The target is a universal stress protein from Paenibacillus. Its binding site lies along the last beta strand and takes in the neighboring helices, loops and N-terminal segment.

Target sequence: MLMLFRHILAAYDGSVQAKRALEKSVQMVDSCSGTKLTVIHAVNLYPLAAGDIMIAPTDAMSESALKRGEELLEEARLYTEGLCRVNTEMIHGSPSKVIIQQAAERGCDLIVVGSRGLGPIQGAMLGSVSRYVVQYAKVPVLVIK

Starting design, a 69-residue minibinder: SIEEAVERARQINEFLSDDGPIIYLAFPDELDEELKEIKEEFEKEAEKYEDVKIFSQEEFLKFLEELEQ

Modelled complex:
Amino acid sequence: MLMLFRHILAAYDGSVQAKRALEKSVQMVDSCSGTKLTVIHAVNLYPLAAGDIMIAPTDAMSESALKRGEELLEEARLYTEGLCRVNTEMIHGSPSKVIIQQAAERGCDLIVVGSRGLGPIQGAMLGSVSRYVVQYAKVPVLVIK
Amino acid sequence: SIEEAVERARQINEFLSDDGPIIYLAFPDELDEELKEIKEEFEKEAEKYEDVKIFSQEEFLKFLEELEQ
């Protein structure tokens, strides 16, 4: 009847911490009782432009990023196999802003992130994405190390 | 009711009972009454897990500043 959380948003970028976060999210979702899980991969496709001098093989870079994103979503699908109320989506944009915006638009009541992403920074406890998400989220944020 | 509190405690412990990674749970500074009660229950249950910390958003940001010193 009353669920602890009704709609969980999990951010996924394929990092070790993101895999742990996704596994934890799956653990929290009863497969068919009502809690919904949305898994998001954010892909940031910035074009390169240099005025009169063009060094911008952006189409190939964009296709590579989208292909990697599709691979990550397939990984997430496998982790979430068997859940009745799950969807996995790729969203264009900066990861930190995408996570905040998507949680609000979907009415999520919990955000789950890894403490760090694929861009490791020695000595820092949180990556820039997780720090931003905690700072600006309007719902609880679960950070997995 | 007592039954609801027991069931919520059970759900929270299932959430926390994992021999996996360290978990931080940060609650927004503005809480409605339901979230406030949930946060308090998380704080109570988290006491038995060394690898779990519960924060307000303000507390979490201060915690990070201290570690970056």

The binder's strand pairs with the backbone of target Val141 and Val143, while its three helices contact the surrounding surface. Each candidate is made from the baseline, the best design so far, and compared with it. All structures and changes in binding here come from computation, not measurement.

## Candidate 1

Leu25Ile + Leu61Ile alters a strand residue resting on target Leu142 and a third-helix residue against target Gln135. Predicted affinity is essentially unchanged, and the starting design remains the baseline. Binder Ile25 keeps its partner, while Ile61 has no steady contact, suggesting that leucine at 61 contributes little.

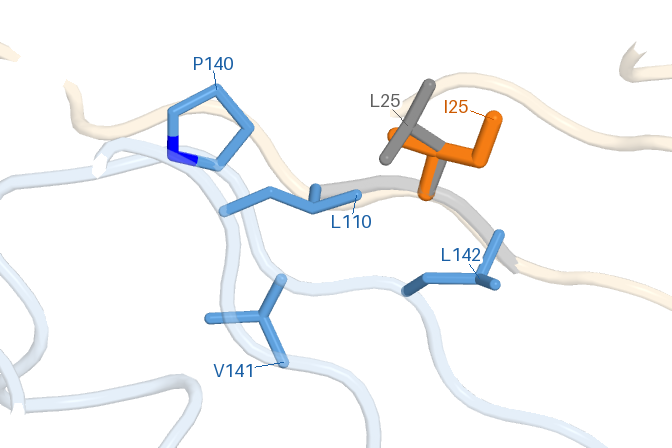
Leu25Ile, with the old side chain gray, the new one orange, and target Leu110, Pro140, Val141 and Leu142 blue. In every panel, a dashed line is a polar contact in that particular model; the text follows the consensus of the predictions, so the two can differ.

## Candidate 2

In Arg8Asn + Leu16Ile + Tyr24Leu, the first two original residues graze target Leu4 and Lys24, and the tyrosine lies against target Met125, Val143 and Lys145. Predicted affinity is much lower. The binder shifts, and its Leu24 retains the backbone hydrogen bond but loses target Lys145, possibly for lack of reach.

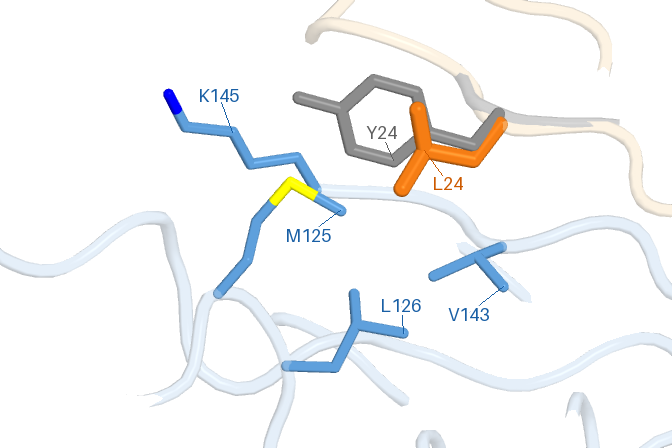
Tyr24Leu beside target Met125, Val143 and Lys145.

## Candidate 3

Phe15Glu + Leu64Trp replaces a first-helix ring touching target Met28 and Leu142, and a third-helix leucine touching target Met125, Leu126 and Arg131. The pair is predicted to destabilize the complex greatly. In a shifted pose, binder Trp64 keeps target Met125 and Leu126, but Glu15 only brushes target Gln27. A carboxylate probably suits the ring's hydrophobic patch poorly.

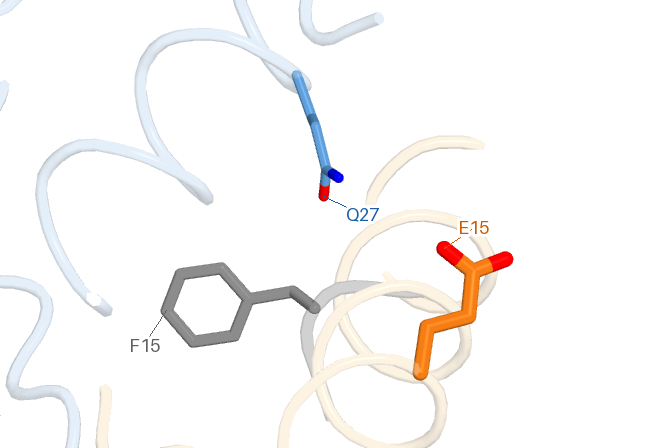
Phe15Glu near target Gln27, with the old binder overlaid on the new pose.

## Candidate 4

Leu25Arg + Ala26Leu + Gln57Glu changes strand residues contacting target Leu142 and Val134, plus a third-helix glutamine that hydrogen-bonds to the backbone of target Val134 and Gln135. Predicted affinity is far lower, and no reliable pose emerges. Charge against a hydrophobic surface, crowding at the strand and loss of a hydrogen-bond donor are all plausible causes.

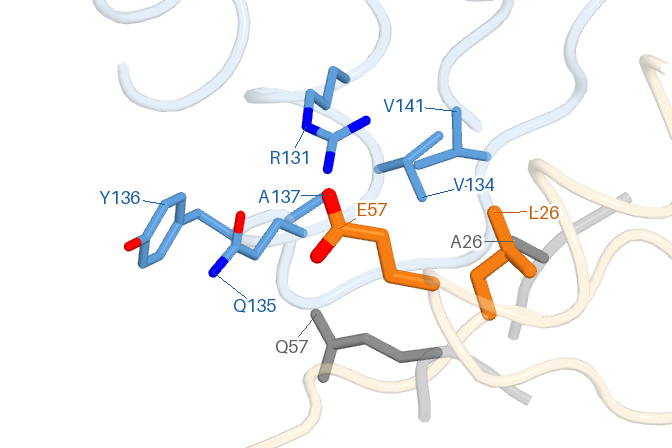
Ala26Leu + Gln57Glu with target Val134, Gln135 and Val141.

## Candidate 5

Gln11Ala + Phe27Tyr + Phe60Tyr involves residues that meet target Leu4, Pro140, and Leu126 with Val134, respectively. This candidate has lower predicted affinity. The first two positions keep their partners, but binder Tyr60 loses target Leu126, perhaps because its hydroxyl fits poorly among nonpolar side chains.

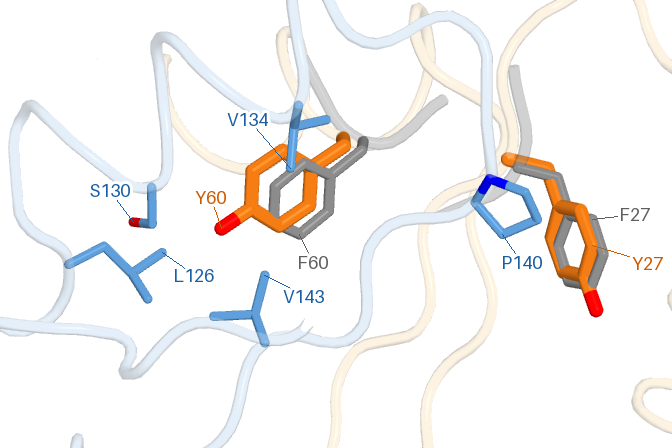
Phe60Tyr + Phe27Tyr with target Leu126, Val134 and Pro140.

## Candidate 6

Glu4Asp + Glu68Tyr replaces one glutamate skimming target Leu2 and another forming a salt bridge with target Arg131. Predicted affinity holds about level, so neither replacement is kept. Binder Asp4 settles against target Leu2, and Tyr68 grazes target Met125. The salt bridge may be dispensable, or its loss offset.

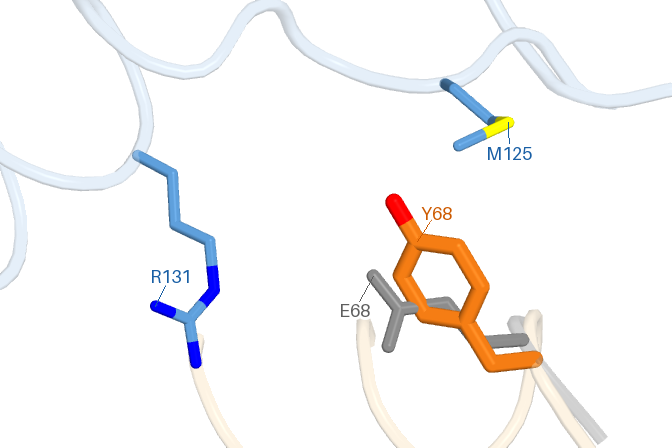
Glu68Tyr near target Met125 and Arg131.

## Candidate 7

Pro21Ile + Glu34Phe changes a loop proline against target Arg20 and Ile144, and a second-helix glutamate just reaching target Arg6. Together they are predicted to destabilize the complex. Binder Ile21 retains target Arg20, and Phe34 finds target Leu4. However, binder Phe15 loses target Leu142 and binder Phe42 loses target Phe5, so new packing may come at the expense of old.

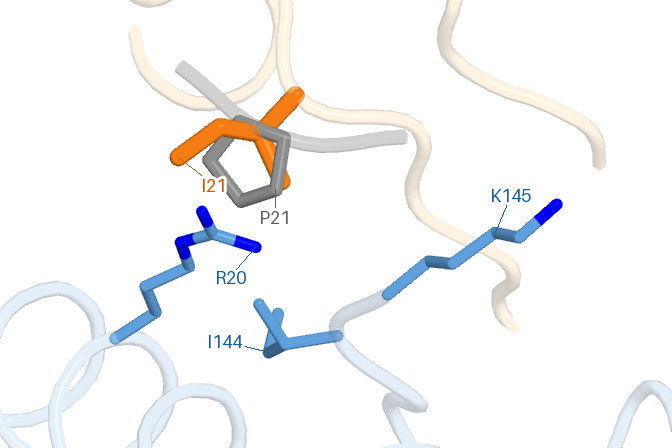
Pro21Ile with target Arg20, Ile144 and Lys145.

## Candidate 8

Ser17Tyr + Ile22Met + Ala26Trp covers a loop serine with no steady partner, an isoleucine backbone-paired with target Lys145, and an alanine backbone-paired with target Val141. Predicted affinity is much lower, and the binder cannot be placed with confidence. As with leucine earlier, bulk at position 26 may obstruct strand pairing.

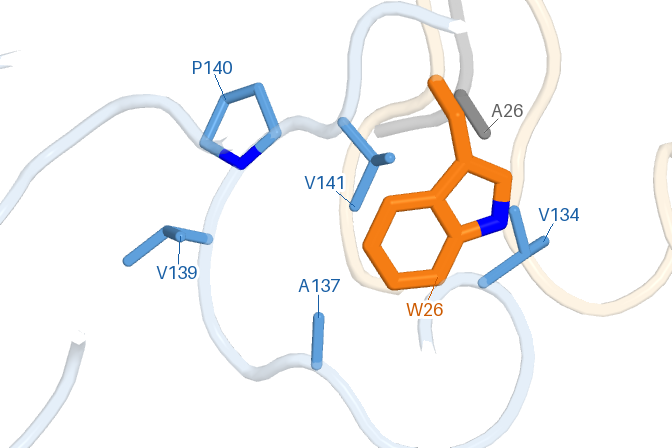
Ala26Trp among target Val134, Ala137 and Val141.

## Candidate 9

Pro21Glu + Tyr24Glu puts acids in place of the proline on target Arg20 and Ile144 and the tyrosine on target Met125, Val143 and Lys145. Predicted affinity is about the same, and the baseline stands. Binder Glu21 makes only glancing contacts, while Glu24 keeps its backbone bond and forms a salt bridge with target Lys145. That charge pairing, unavailable to leucine, may compensate for lost packing.

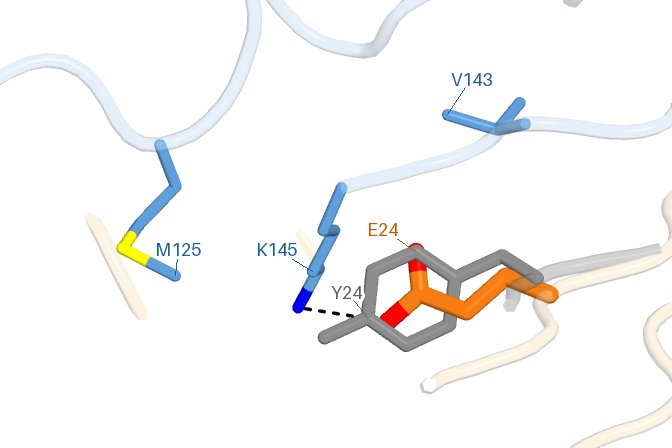
Tyr24Glu beside target Met125, Val143 and Lys145.

## Candidate 10

Phe15Leu + Leu25Ala + Pro28Leu shrinks two side chains touching target Leu142 and replaces a proline nestled against target Lys138, Val139 and Pro140. The combination is predicted to destabilize the complex severely. With no dependable pose, reduced hydrophobic coverage and a less rigid loop are only possible explanations.

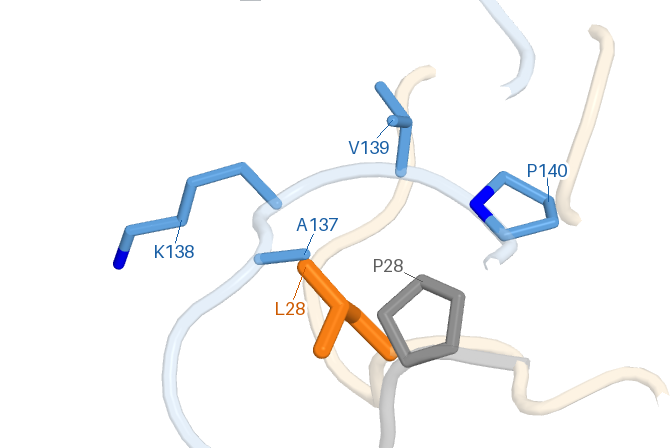
Pro28Leu beside target Lys138, Val139 and Pro140.

## Candidate 11

Glu4Arg + Gln57Ile + Glu68Ala affects a faint contact with target Leu2, the hydrogen bonding to target Val134 and Gln135, and the salt bridge to target Arg131. Predicted affinity is far lower, with no convincing pose. Positions 4 and 68 tolerate other replacements, so suspicion falls on binder Ile57, whose side chain cannot hydrogen-bond.

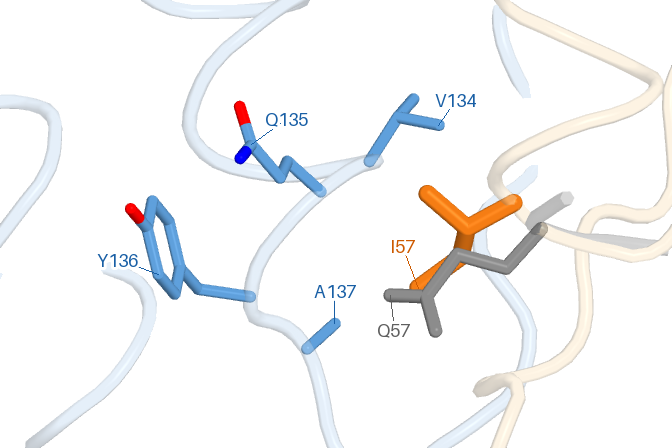
Gln57Ile with target Val134, Gln135 and Tyr136.

## Candidate 12

Ile22Gln + Gln57Lys replaces the loop residue lying against target Lys145 and the glutamine bonded to target Val134 and Gln135. The result is much lower predicted affinity. Binder Gln22 keeps only its backbone bond, and Lys57 hydrogen-bonds to target Gln135 alone. The pose shifts and binder Phe15 leaves target Met28. Lysine may be an incomplete substitute for the amide, though either replacement could be responsible.

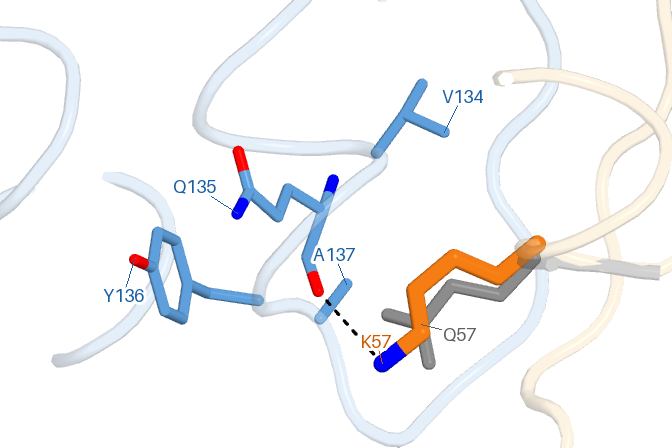
Gln57Lys with target Val134, Gln135 and Tyr136.

## Candidate 13

Pro21Val + Leu64Ile changes the proline on target Arg20 and Ile144 and the leucine on target Met125, Leu126 and Arg131. Predicted affinity is higher, and both replacements enter the baseline. Binder Val21 merely brushes target Ile144, Ile64 keeps target Met125 and Leu126, and binder Glu4 now rests on target Leu2. These contacts do not readily explain the gain.

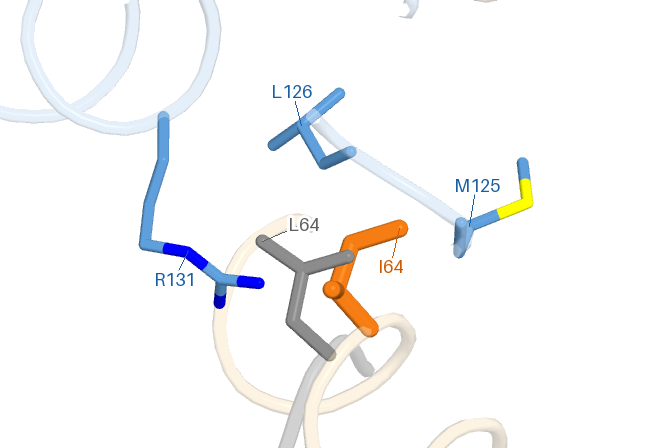
Leu64Ile near target Met125, Leu126 and Arg131.

## Candidate 14

Ile38Leu + Leu61Phe + Leu67Glu alters a second-helix residue without a steady partner and two leucines touching target Gln135 and Met125, respectively. The trio is predicted to stabilize the complex and is carried forward. Binder Leu38 reaches target Phe5, Phe61 spans target Arg131, Val134 and Gln135, and Glu67 still meets target Met125. Broader packing from both helices probably helps, although no replacement is tested alone.

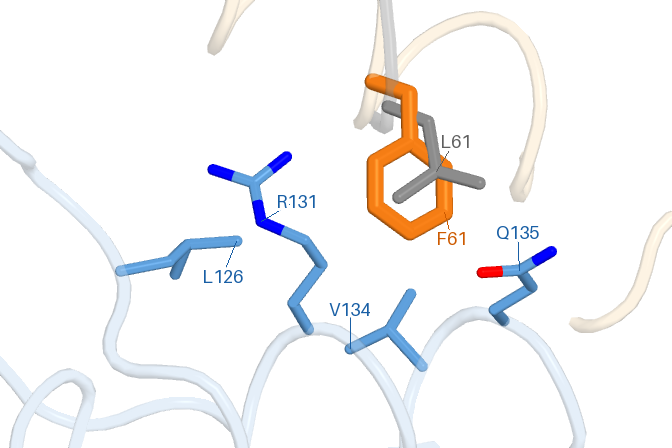
Leu61Phe with target Arg131, Val134 and Gln135.

## Candidate 15

Leu25Ala + Phe27Thr + Ile64Tyr trims strand residues covering target Leu142 and Pro140 and enlarges the residue against target Met125 and Leu126. Predicted affinity is much lower than for the updated baseline, and the binder's placement is uncertain. The strand may need its hydrophobic side chains, and a large ring at 64 may fit poorly.

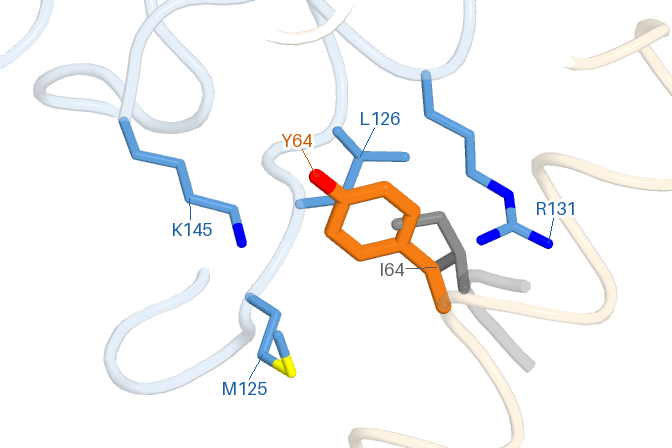
Ile64Tyr near target Met125, Leu126 and Arg131.

## Candidate 16

Asp18Trp + Phe27Val + Glu67Tyr replaces a loop aspartate salt-bridged to target Lys24, along with residues touching target Pro140 and Met125. This set is predicted to destabilize the complex strongly, leaving no trustworthy pose. Losing the charge pair or the ring against the target's proline could each contribute.

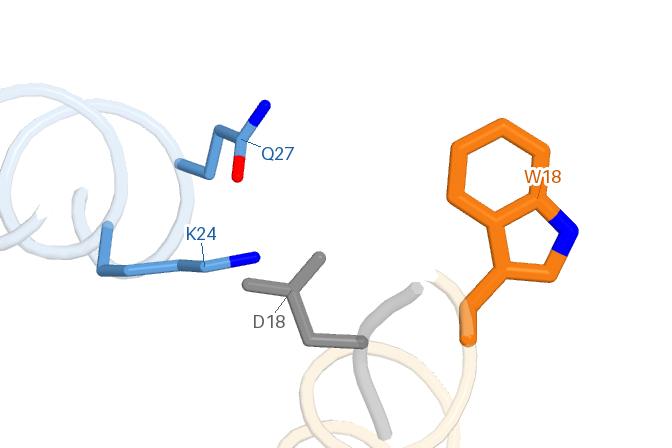
Asp18Trp beside target Lys24 and Gln27.

## Candidate 17

Phe15Gln + Leu35Ile changes a ring that now sits among target Phe5, Met28, Leu110 and Leu142, and a second-helix leucine on target Pro140. Predicted affinity is far lower. Neither new residue holds a steady contact, and binder Asp18 loses its salt bridge. Like glutamate, polar glutamine probably cannot stand in for the ring in this hydrophobic cluster.

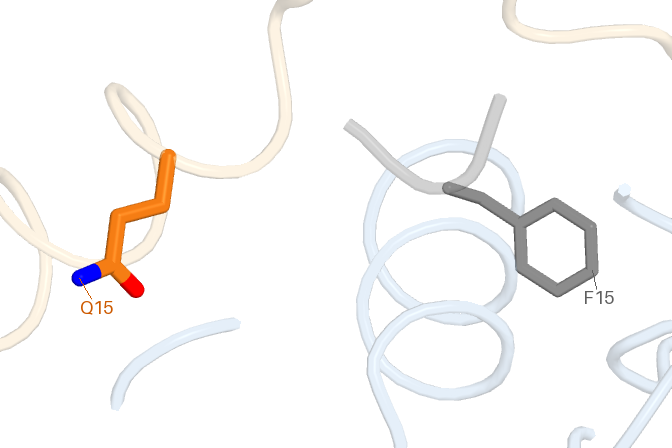
Phe15Gln, with the old binder overlaid on the new pose and no target residue near enough to draw.

## Candidate 18

Tyr24Gln + Ile64Leu replaces the tyrosine on target Met125 and Lys145 and reverts the isoleucine on target Met125 and Leu126. The pair is predicted to destabilize the complex greatly. Binder Gln24 retains only its backbone bond, and Leu64 touches only target Leu126. Glutamine offers neither tyrosine's ring nor glutamate's charge, which may explain the loss, though the reversion could share the blame.

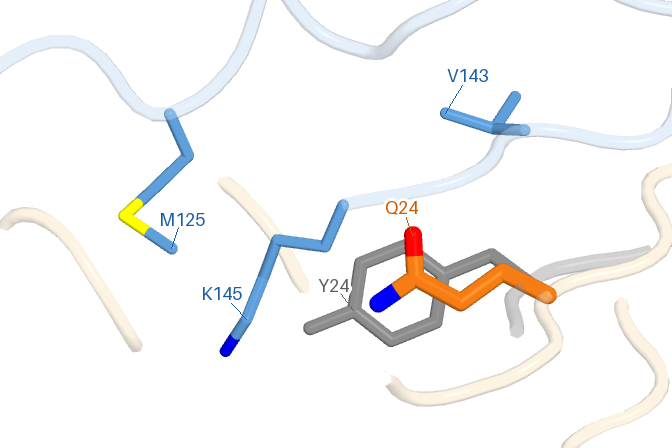
Tyr24Gln beside target Met125, Val143 and Lys145.

## What the predictions favor

The best design is candidate 14, which carries Pro21Val + Ile38Leu + Leu61Phe + Leu64Ile + Leu67Glu and has higher predicted affinity than the start.

Final sequence: SIEEAVERARQINEFLSDDGVIIYLAFPDELDEELKELKEEFEKEAEKYEDVKIFSQEEFFKFIEEEEQ

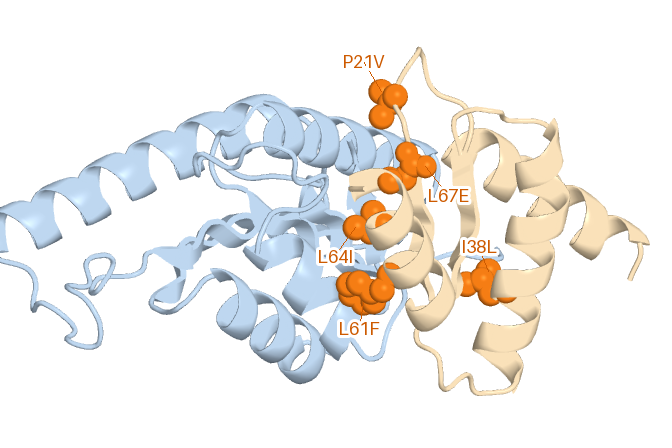
The final complex, with the target pale blue, the binder pale orange and side chains that differ from the start as orange spheres.

Because every candidate combines replacements, preferences at single positions are inferences. The predictions favor a binder strand paired with target Val141 and Val143, carrying leucine or isoleucine at 25, a small residue at 26 and phenylalanine at 27. Binder position 24 does best when it engages target Lys145, through tyrosine packing or a glutamate salt bridge.

Around the strand, they favor binder Phe15 in the hydrophobic cluster by target Met28 and Leu142, and binder Gln57 bonded to the backbone of target Val134 and Gln135. Binder Leu38, Phe61 and Ile64 supply packing against target Phe5, the helix around Val134, and the Met125 loop, respectively. Binder positions 4 and 68 appear more tolerant.

The predictions disfavor candidates with polar residues at 15, bulk at 26, alanine or arginine at 25, smaller side chains at 27, large aromatics at 64, or loss of the amide at 57.